The target, a YciI family protein from Niveibacterium: MFLILLDYVAPAAEIDRHVEAHRRHLAEQYAAGRLLLSGPQVPREGGVIIACVRAREEVEAVMLRDPFVVADVVRYRVIEFVARASHPALGSFIEAPTV

The starting design, a 124-residue nanobody: QVQLQESGGGLVQPGGSLRLSCAASGFTFSDYTDSWVRQAPGEGREWVSDIRGSSGSSFYADSVKGRFTIARDNVKNTLYLLMDSLKSDDTAVYYCARMVLERRGSVEYATIHWGQGTQVTVSS

In silico complex, binder last:
Amino acid sequence: MFLILLDYVAPAAEIDRHVEAHRRHLAEQYAAGRLLLSGPQVPREGGVIIACVRAREEVEAVMLRDPFVVADVVRYRVIEFVARASHPALGSFIEAPTV
Amino acid sequence: QVQLQESGGGLVQPGGSLRLSCAASGFTFSDYTDSWVRQAPGEGREWVSDIRGSSGSSFYADSVKGRFTIARDNVKNTLYLLMDSLKSDDTAVYYCARMVLERRGSVEYATIHWGQGTQVTVSS
């Protein structure tokens, strides 16, 4: 699984011009089964996305098509991690590691 | 010094065709994801197409699907966009972009390199 961190690199007014398009992009990625959850950071300095895909190439699709990236108003950081435990309601989206 | 340099833009009639090129230089390796993005007058930037480095799979925005073709020549280090059946709505500056993932410990940083753009004008 992947933790994706968006860091804002433009003023809030510039970010706000792209928020609606960004949300539509995320809706498409959720419909494609790539995302588990997402939201703004607190304080609002960026965003957080948890991707439930196996291949880094799928994470690239999420990043490259994001209107924030297209507008050059964010930078992305990516951490791959292993989901060892989850809420039972999320089990079908998450493959637990085995020995 | 990495660079992306677009070319092949111009003035074309509706229904016409163009081939855009993006020459990449200074990149040291490997499997990149490359994309085309466009910006119409008075509009925000719009993702058009991308091509995956490892698989070579191609993807398109609905507005261009069936009319545009993305291709990459890894020997020449050149990205292409074949544009057929052009419409006035396709008038824009077209940019190529290359995503590079750089690992620092357990974190990968995404850096996107942009070209300068090439103008495409579809005029009736």

The site spans a helical stretch of the target and a neighbouring strand. The helical part mixes charged Arg56, Glu57, Glu60 and Arg65 with nonpolar Met63, Leu64, Val69 and Val70. The strand, from Arg75 to Ile79, forms backbone hydrogen bonds with the nanobody's CDR3 loop.

Every structure and every effect on binding described here is computed, not measured. Mutations are always in the binder, and each mutant is built on and compared with the working design, the best so far. Numbering is sequential along each chain and follows no antibody scheme.

## Mutant 1: positions 99 and 103

In CDR3, Met99 rests against target Glu60, Met63 and Leu64, while Arg103 sits near the like-charged target Arg56. What do p.Met99Arg and p.Arg103Tyr do?

Result: Predicted binding is about the same, so the starting design stays. Arg99 gains a salt bridge to target Glu60 and a hydrogen bond to target Tyr76, but packing lost at binder positions 101, 108 and 112 may offset these.

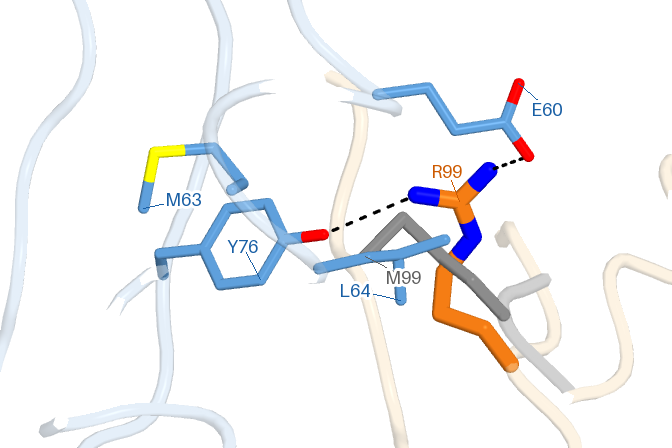
The p.Met99Arg mutation, with the old side chain gray, the new one orange, and target Glu60, Met63, Leu64 and Tyr76 blue. Only one of the repeated predictions is pictured each time, with dashes for its possible hydrogen bonds; some don't hold up in repeat predictions, and the text doesn't count them.

## Mutant 2: positions 53, 108 and 109

Binder Gly53 grazes target Glu57, Glu108 makes a salt bridge with target Arg56, and Tyr109 leans on target Arg77. How do p.Gly53Leu, p.Glu108Gln and p.Tyr109Ile fare?

Result: This is a poorer predicted binder. Gln108 keeps only its backbone bond to target Val78, Ile109 hardly reaches the strand, and Leu53 finds no steady partner. Losing hold of both target arginines may be the cost.

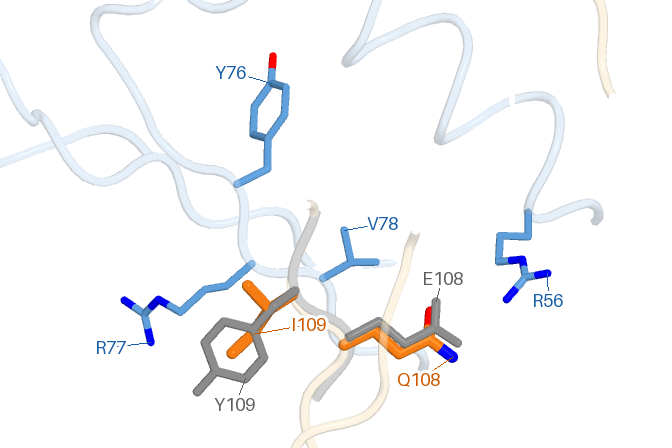
The p.Glu108Gln and p.Tyr109Ile mutations beside target Arg56, Tyr76, Arg77 and Val78.

## Mutant 3: positions 52 and 108

In CDR2, Arg52 touches target Glu57 but lies near target Arg34 and Arg65. What if p.Arg52Tyr accompanies p.Glu108Ser, which takes away the acid paired with target Arg56?

Result: The mutant roughly ties in silico and is not kept. Tyr52 lies against target Glu57, Glu58 and Ala61, and Ser108 retains the backbone bond. Either the salt bridge matters little, or reduced repulsion at position 52 compensates.

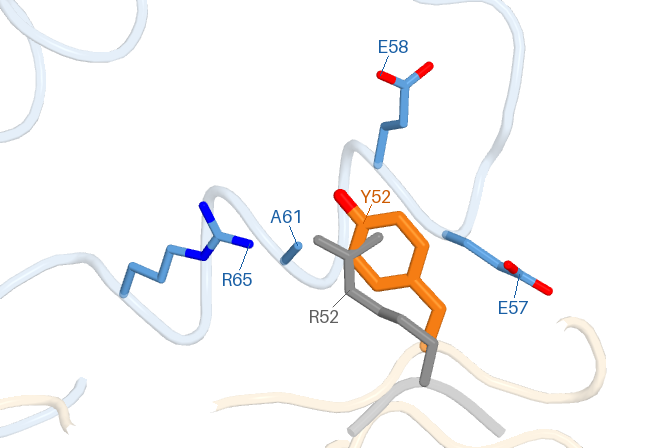
The p.Arg52Tyr mutation with target Glu57, Glu58, Ala61 and Arg65.

## Mutant 4: positions 53 and 59

Also in CDR2, Gly53 skims target Glu57 and Phe59 rests on target Arg65. What follows from p.Gly53His and p.Phe59Arg?

Result: The mutant is less likely to bind, by the model. No reliable pose emerges, so repulsion between the new arginine and target Arg65 is only a guess.

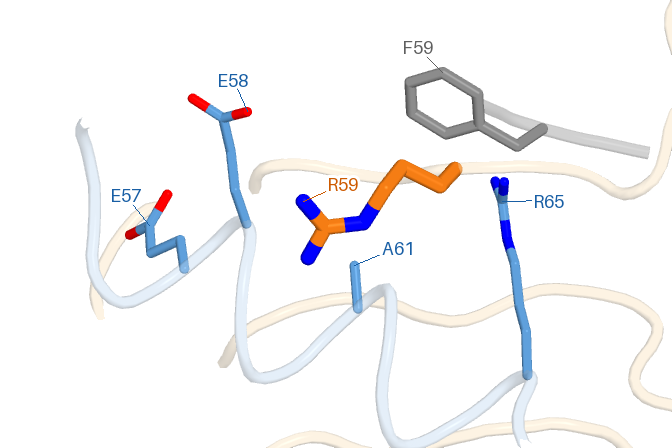
The p.Phe59Arg mutation with target Glu57, Glu58, Ala61 and Arg65.

## Mutant 5: positions 52, 54 and 106

Binder Arg52 touches target Glu57, Ser54 hydrogen-bonds to it, and Ser106 brushes the target strand. How about p.Arg52Thr, p.Ser54Asp and p.Ser106Gly?

Result: The modelled interaction gets weaker. Asp54 puts a negative charge beside target Glu57, plausibly trading a hydrogen bond for repulsion. Thr52 and Gly106 make little contact.

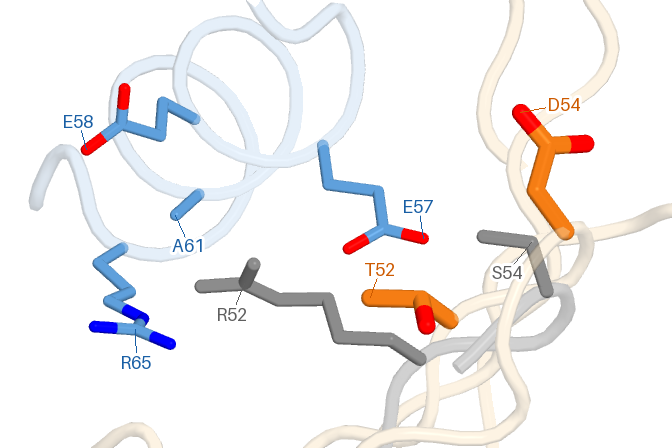
The p.Arg52Thr and p.Ser54Asp mutations with target Glu57, Glu58, Ala61 and Arg65.

## Mutant 6: positions 101 and 110

In CDR3, Leu101 contacts target Glu60, while Ala110 touches target Met63 and bonds to the backbone of target Tyr76. What comes of p.Leu101Phe and p.Ala110Tyr?

Result: The pair outperforms the start in silico and becomes the working design. Phe101 lies against target Arg56. Tyr110 keeps the backbone bond, nestles among target Glu60, Met63, Tyr76 and Val78, and hydrogen-bonds to that glutamate. It probably fills space that alanine left empty, though either mutation could contribute.

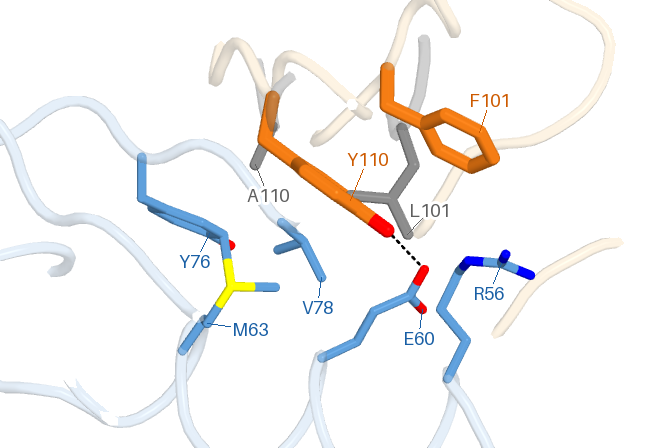
The p.Ala110Tyr and p.Leu101Phe mutations with target Arg56, Glu60, Met63, Tyr76 and Val78.

## Mutant 7: positions 99 and 103

Binder Met99 now contacts target Glu60 and Leu64, and Arg103 remains near target Arg56. What do p.Met99Tyr and p.Arg103Asp bring?

Result: A far poorer predicted binder, with no dependable pose to inspect. An acid should suit the nearby target arginine, so crowding by Tyr99 is one suspicion, but the mutations cannot be separated.

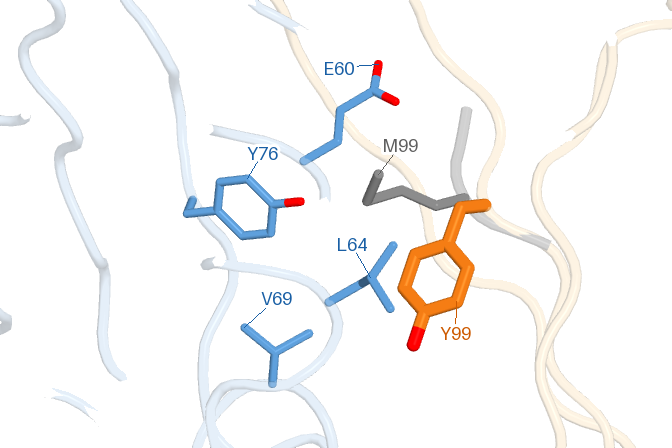
The p.Met99Tyr mutation with target Glu60, Leu64, Val69 and Tyr76.

## Mutant 8: positions 33 and 108

In CDR1, Thr33 hydrogen-bonds to target Glu60 and touches target Leu64. Binder Glu108 still pairs with target Arg56. How do p.Thr33Tyr and p.Glu108Tyr fare?

Result: The modelled interaction gets stronger, and both mutations are carried forward. Tyr33 keeps threonine's contacts and adds packing against target Glu60. Tyr108 loses the salt bridge but still lies against target Arg56, which gains a hydrogen bond with binder Tyr110. Aromatic rings suit arginine's flat, charged end, which may make the acid dispensable.

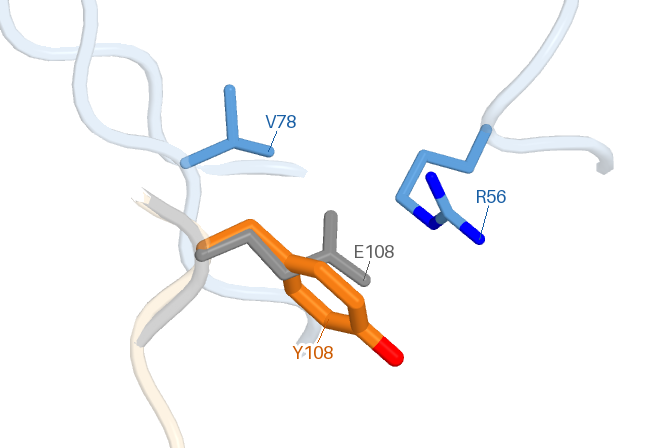
The p.Glu108Tyr mutation with target Arg56 and Val78.

## Mutant 9: positions 106 to 108

Binder Ser106 grazes the target strand, Val107 sits on target Arg77 and Ile79, and Tyr108 meets target Arg56. What happens with p.Ser106Ala, p.Val107Pro and p.Tyr108Leu?

Result: The mutant underperforms badly in silico. Pro107 and Leu108 keep the old partners, yet target Arg56 loses its contact with binder Phe101 and its hydrogen bond to binder Tyr110. Proline may strain the paired backbone, or the ring at 108 may be missed; the contacts hardly explain so large a drop.

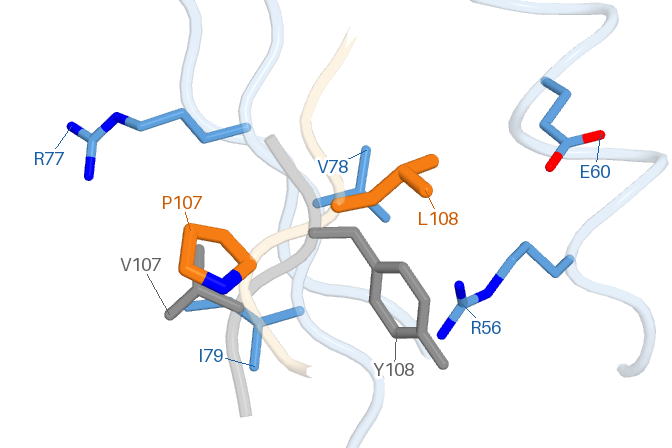
The p.Tyr108Leu and p.Val107Pro mutations with target Arg56, Glu60, Arg77, Val78 and Ile79.

## Mutant 10: positions 108 and 110

Binder Tyr108 rests on target Arg56, and Tyr110 hydrogen-bonds to target Arg56 and Glu60. What is the effect of p.Tyr108Asp with p.Tyr110Ala?

Result: By the model, binding is less likely. Asp108 restores a salt bridge to target Arg56, but Ala110 contacts only target Tyr76. The charge pair apparently cannot replace two rings.

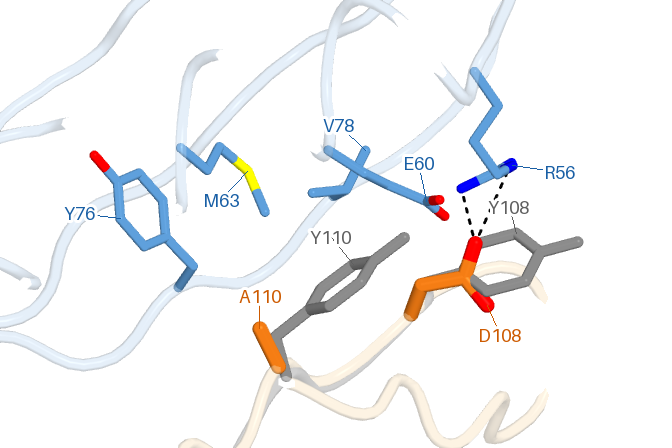
The p.Tyr110Ala and p.Tyr108Asp mutations with target Arg56, Glu60, Met63, Tyr76 and Val78.

## Mutant 11: positions 54 and 112

Binder Ser54 now has no steady partner, while Ile112 in CDR3 touches target Val69. Where do p.Ser54Pro and p.Ile112Gln lead?

Result: The modelled interaction gets much weaker, and the pose is uncertain. Glutamine may suit the nonpolar patch poorly, or proline may distort CDR2.

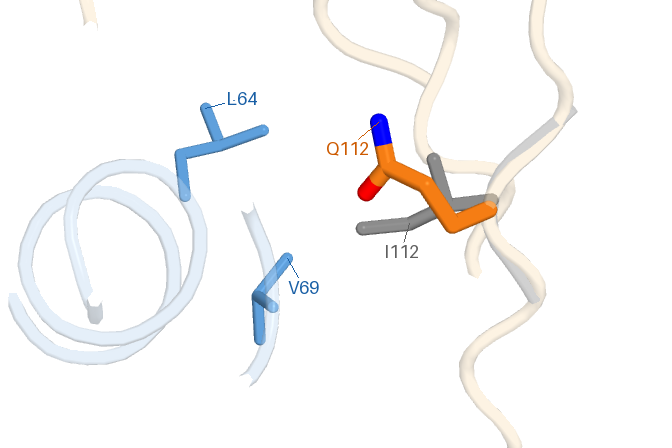
The p.Ile112Gln mutation, laid onto the working design's pose, with target Leu64 and Val69.

## Mutant 12: positions 108 and 110

Binder Tyr108 meets target Arg56 with its side chain, and Tyr110 offers a hydroxyl to target Arg56 and Glu60. What about p.Tyr108Ala and p.Tyr110Phe?

Result: This pair underperforms in silico. Ala108 keeps just its backbone bond, and Phe110, despite its ring, contacts only target Tyr76. The hydroxyl may anchor the ring in place, although the loss at 108 could also explain the outcome.

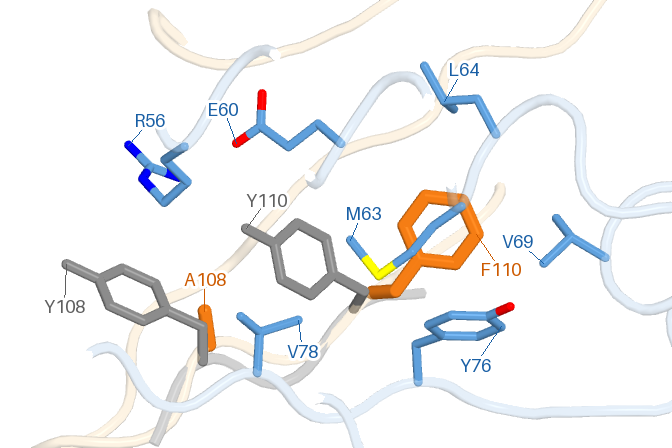
The p.Tyr110Phe and p.Tyr108Ala mutations amid target residues including Arg56, Glu60, Met63, Tyr76 and Val78.

## Mutant 13: positions 52 and 108

Binder Arg52 sits near the like-charged target Arg65, and Tyr108 leans on target Arg56. How do p.Arg52Lys and p.Tyr108Phe compare?

Result: Predicted binding holds about level, and the working design stays. Lys52 forms a salt bridge with target Glu57. Phe108 reproduces tyrosine's contacts, suggesting that the hydroxyl matters little here.

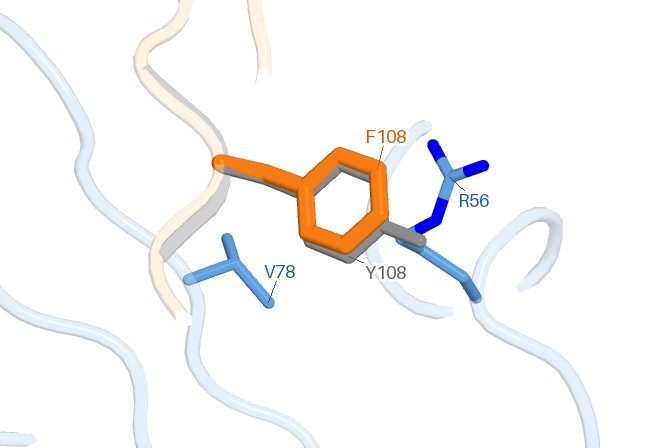
The p.Tyr108Phe mutation with target Arg56 and Val78.

## Mutant 14: positions 108 and 110

Binder Tyr108 contacts target Arg56, while Tyr110 spans the target's helix and strand. What do p.Tyr108Leu and p.Tyr110Ala yield?

Result: They make a poorer predicted binder. Leu108 touches target Arg56 and Val78, but Ala110 keeps only its backbone bond. With packing at 108 preserved, the missing Tyr110 side chain is a likely contributor.

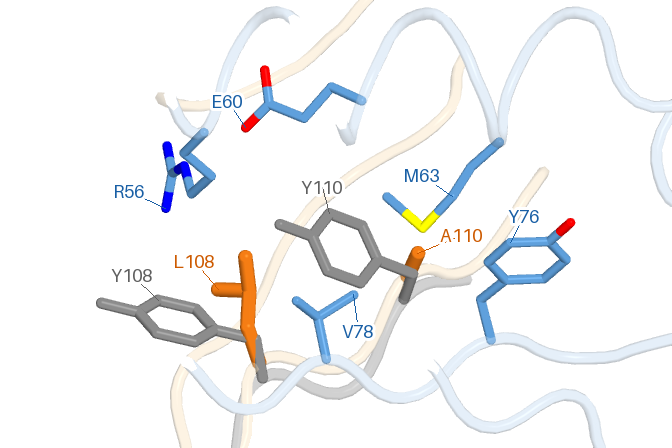
The p.Tyr110Ala and p.Tyr108Leu mutations with target Arg56, Glu60, Met63, Tyr76 and Val78.

## Mutant 15: positions 35, 106 and 108

In CDR1, Ser35 scarcely reaches target Leu64. Binder Ser106 skims the strand, and Tyr108 rests on target Arg56. What follows from p.Ser35Tyr, p.Ser106Ala and p.Tyr108Trp?

Result: The mutant is more likely to bind, by the model, and becomes the working design. Tyr35 presses against target Leu64, Trp108 covers both target Arg56 and Val78, and Ala106 stays peripheral. The larger rings probably bury more surface, though no mutation is tested alone.

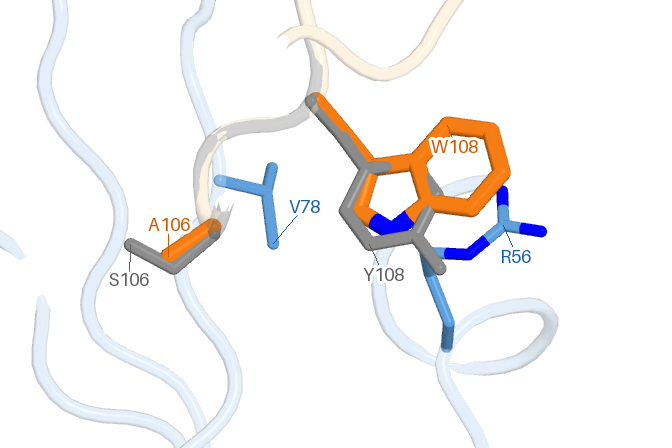
The p.Tyr108Trp and p.Ser106Ala mutations with target Arg56 and Val78.

## Mutant 16: positions 101 and 107

Binder Phe101 now only brushes target Arg56 and Glu60, while Val107 sits on target Arg77 and Ile79. How do p.Phe101Arg and p.Val107Phe fare?

Result: The modelled interaction weakens. Arg101 forms a salt bridge with target Glu60 but approaches target Arg56, and Phe107 additionally reaches target Leu5. Binder Trp108 loses its packing against target Val78, and binder Tyr110 its hydrogen bond to target Arg56. Repulsion and these losses may outweigh the gains.

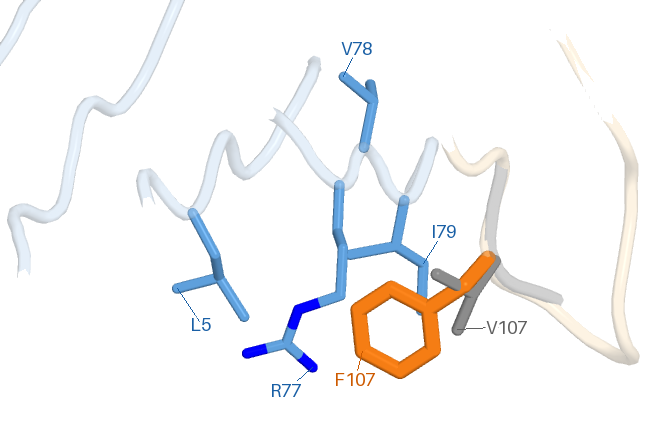
The p.Val107Phe mutation with target Leu5, Arg77, Val78 and Ile79.

## The resulting design

The best design overall is mutant 15: QVQLQESGGGLVQPGGSLRLSCAASGFTFSDYYDYWVRQAPGEGREWVSDIRGSSGSSFYADSVKGRFTIARDNVKNTLYLLMDSLKSDDTAVYYCARMVFERRGAVWYYTIHWGQGTQVTVSS

It carries p.Thr33Tyr, p.Ser35Tyr, p.Leu101Phe, p.Ser106Ala, p.Glu108Trp and p.Ala110Tyr. It is a far better predicted binder than the start, with a confidently modelled interface.

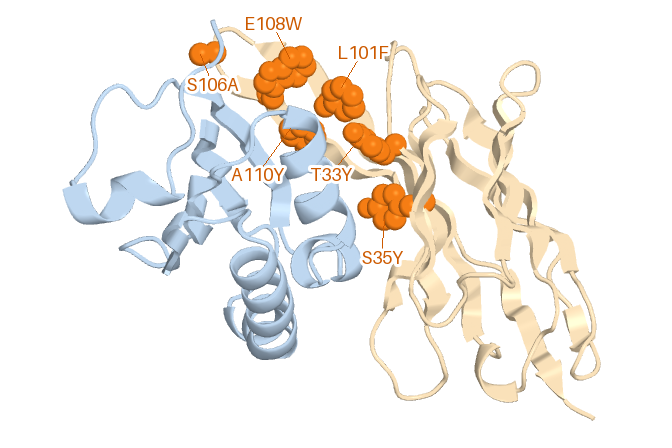
The whole final complex, with the target pale blue, the binder pale orange, and side chains that differ from the start as orange spheres.

## What this target wants

The predictions favor a CDR3 that pairs with the target strand, bonding the backbone of binder positions 108 and 110 to target Val78 and Tyr76. At 108 they favor an aromatic ring against target Arg56, and at 110 a tyrosine that fits between helix and strand while hydrogen-bonding to target Arg56 and Glu60. Tyrosines at binder positions 33 and 35 cover target Leu64. Because mutations come in groups, these individual preferences are inferences.

Supporting contacts persist from the start. Binder Val107 and Tyr109 lie along the strand, and Met99 meets target Leu64. Binder Trp47, Asp50 and Phe59 surround target Arg65 with two rings and an acid, while framework Val37, Arg45 and Trp114 gather around target Val70.

The predictions disfavor combinations that trim the side chains at 108 and 110, bring new like charges toward target Arg56 or Glu57, or enlarge binder Gly53. The steepest drops involve proline at 54 or 107, tyrosine at 99 or glutamine at 112, each alongside other changes. Mutants that add salt bridges to target Arg56 or Glu60 do no better than tie, whereas every predicted gain adds aromatic bulk while preserving the backbone pairing.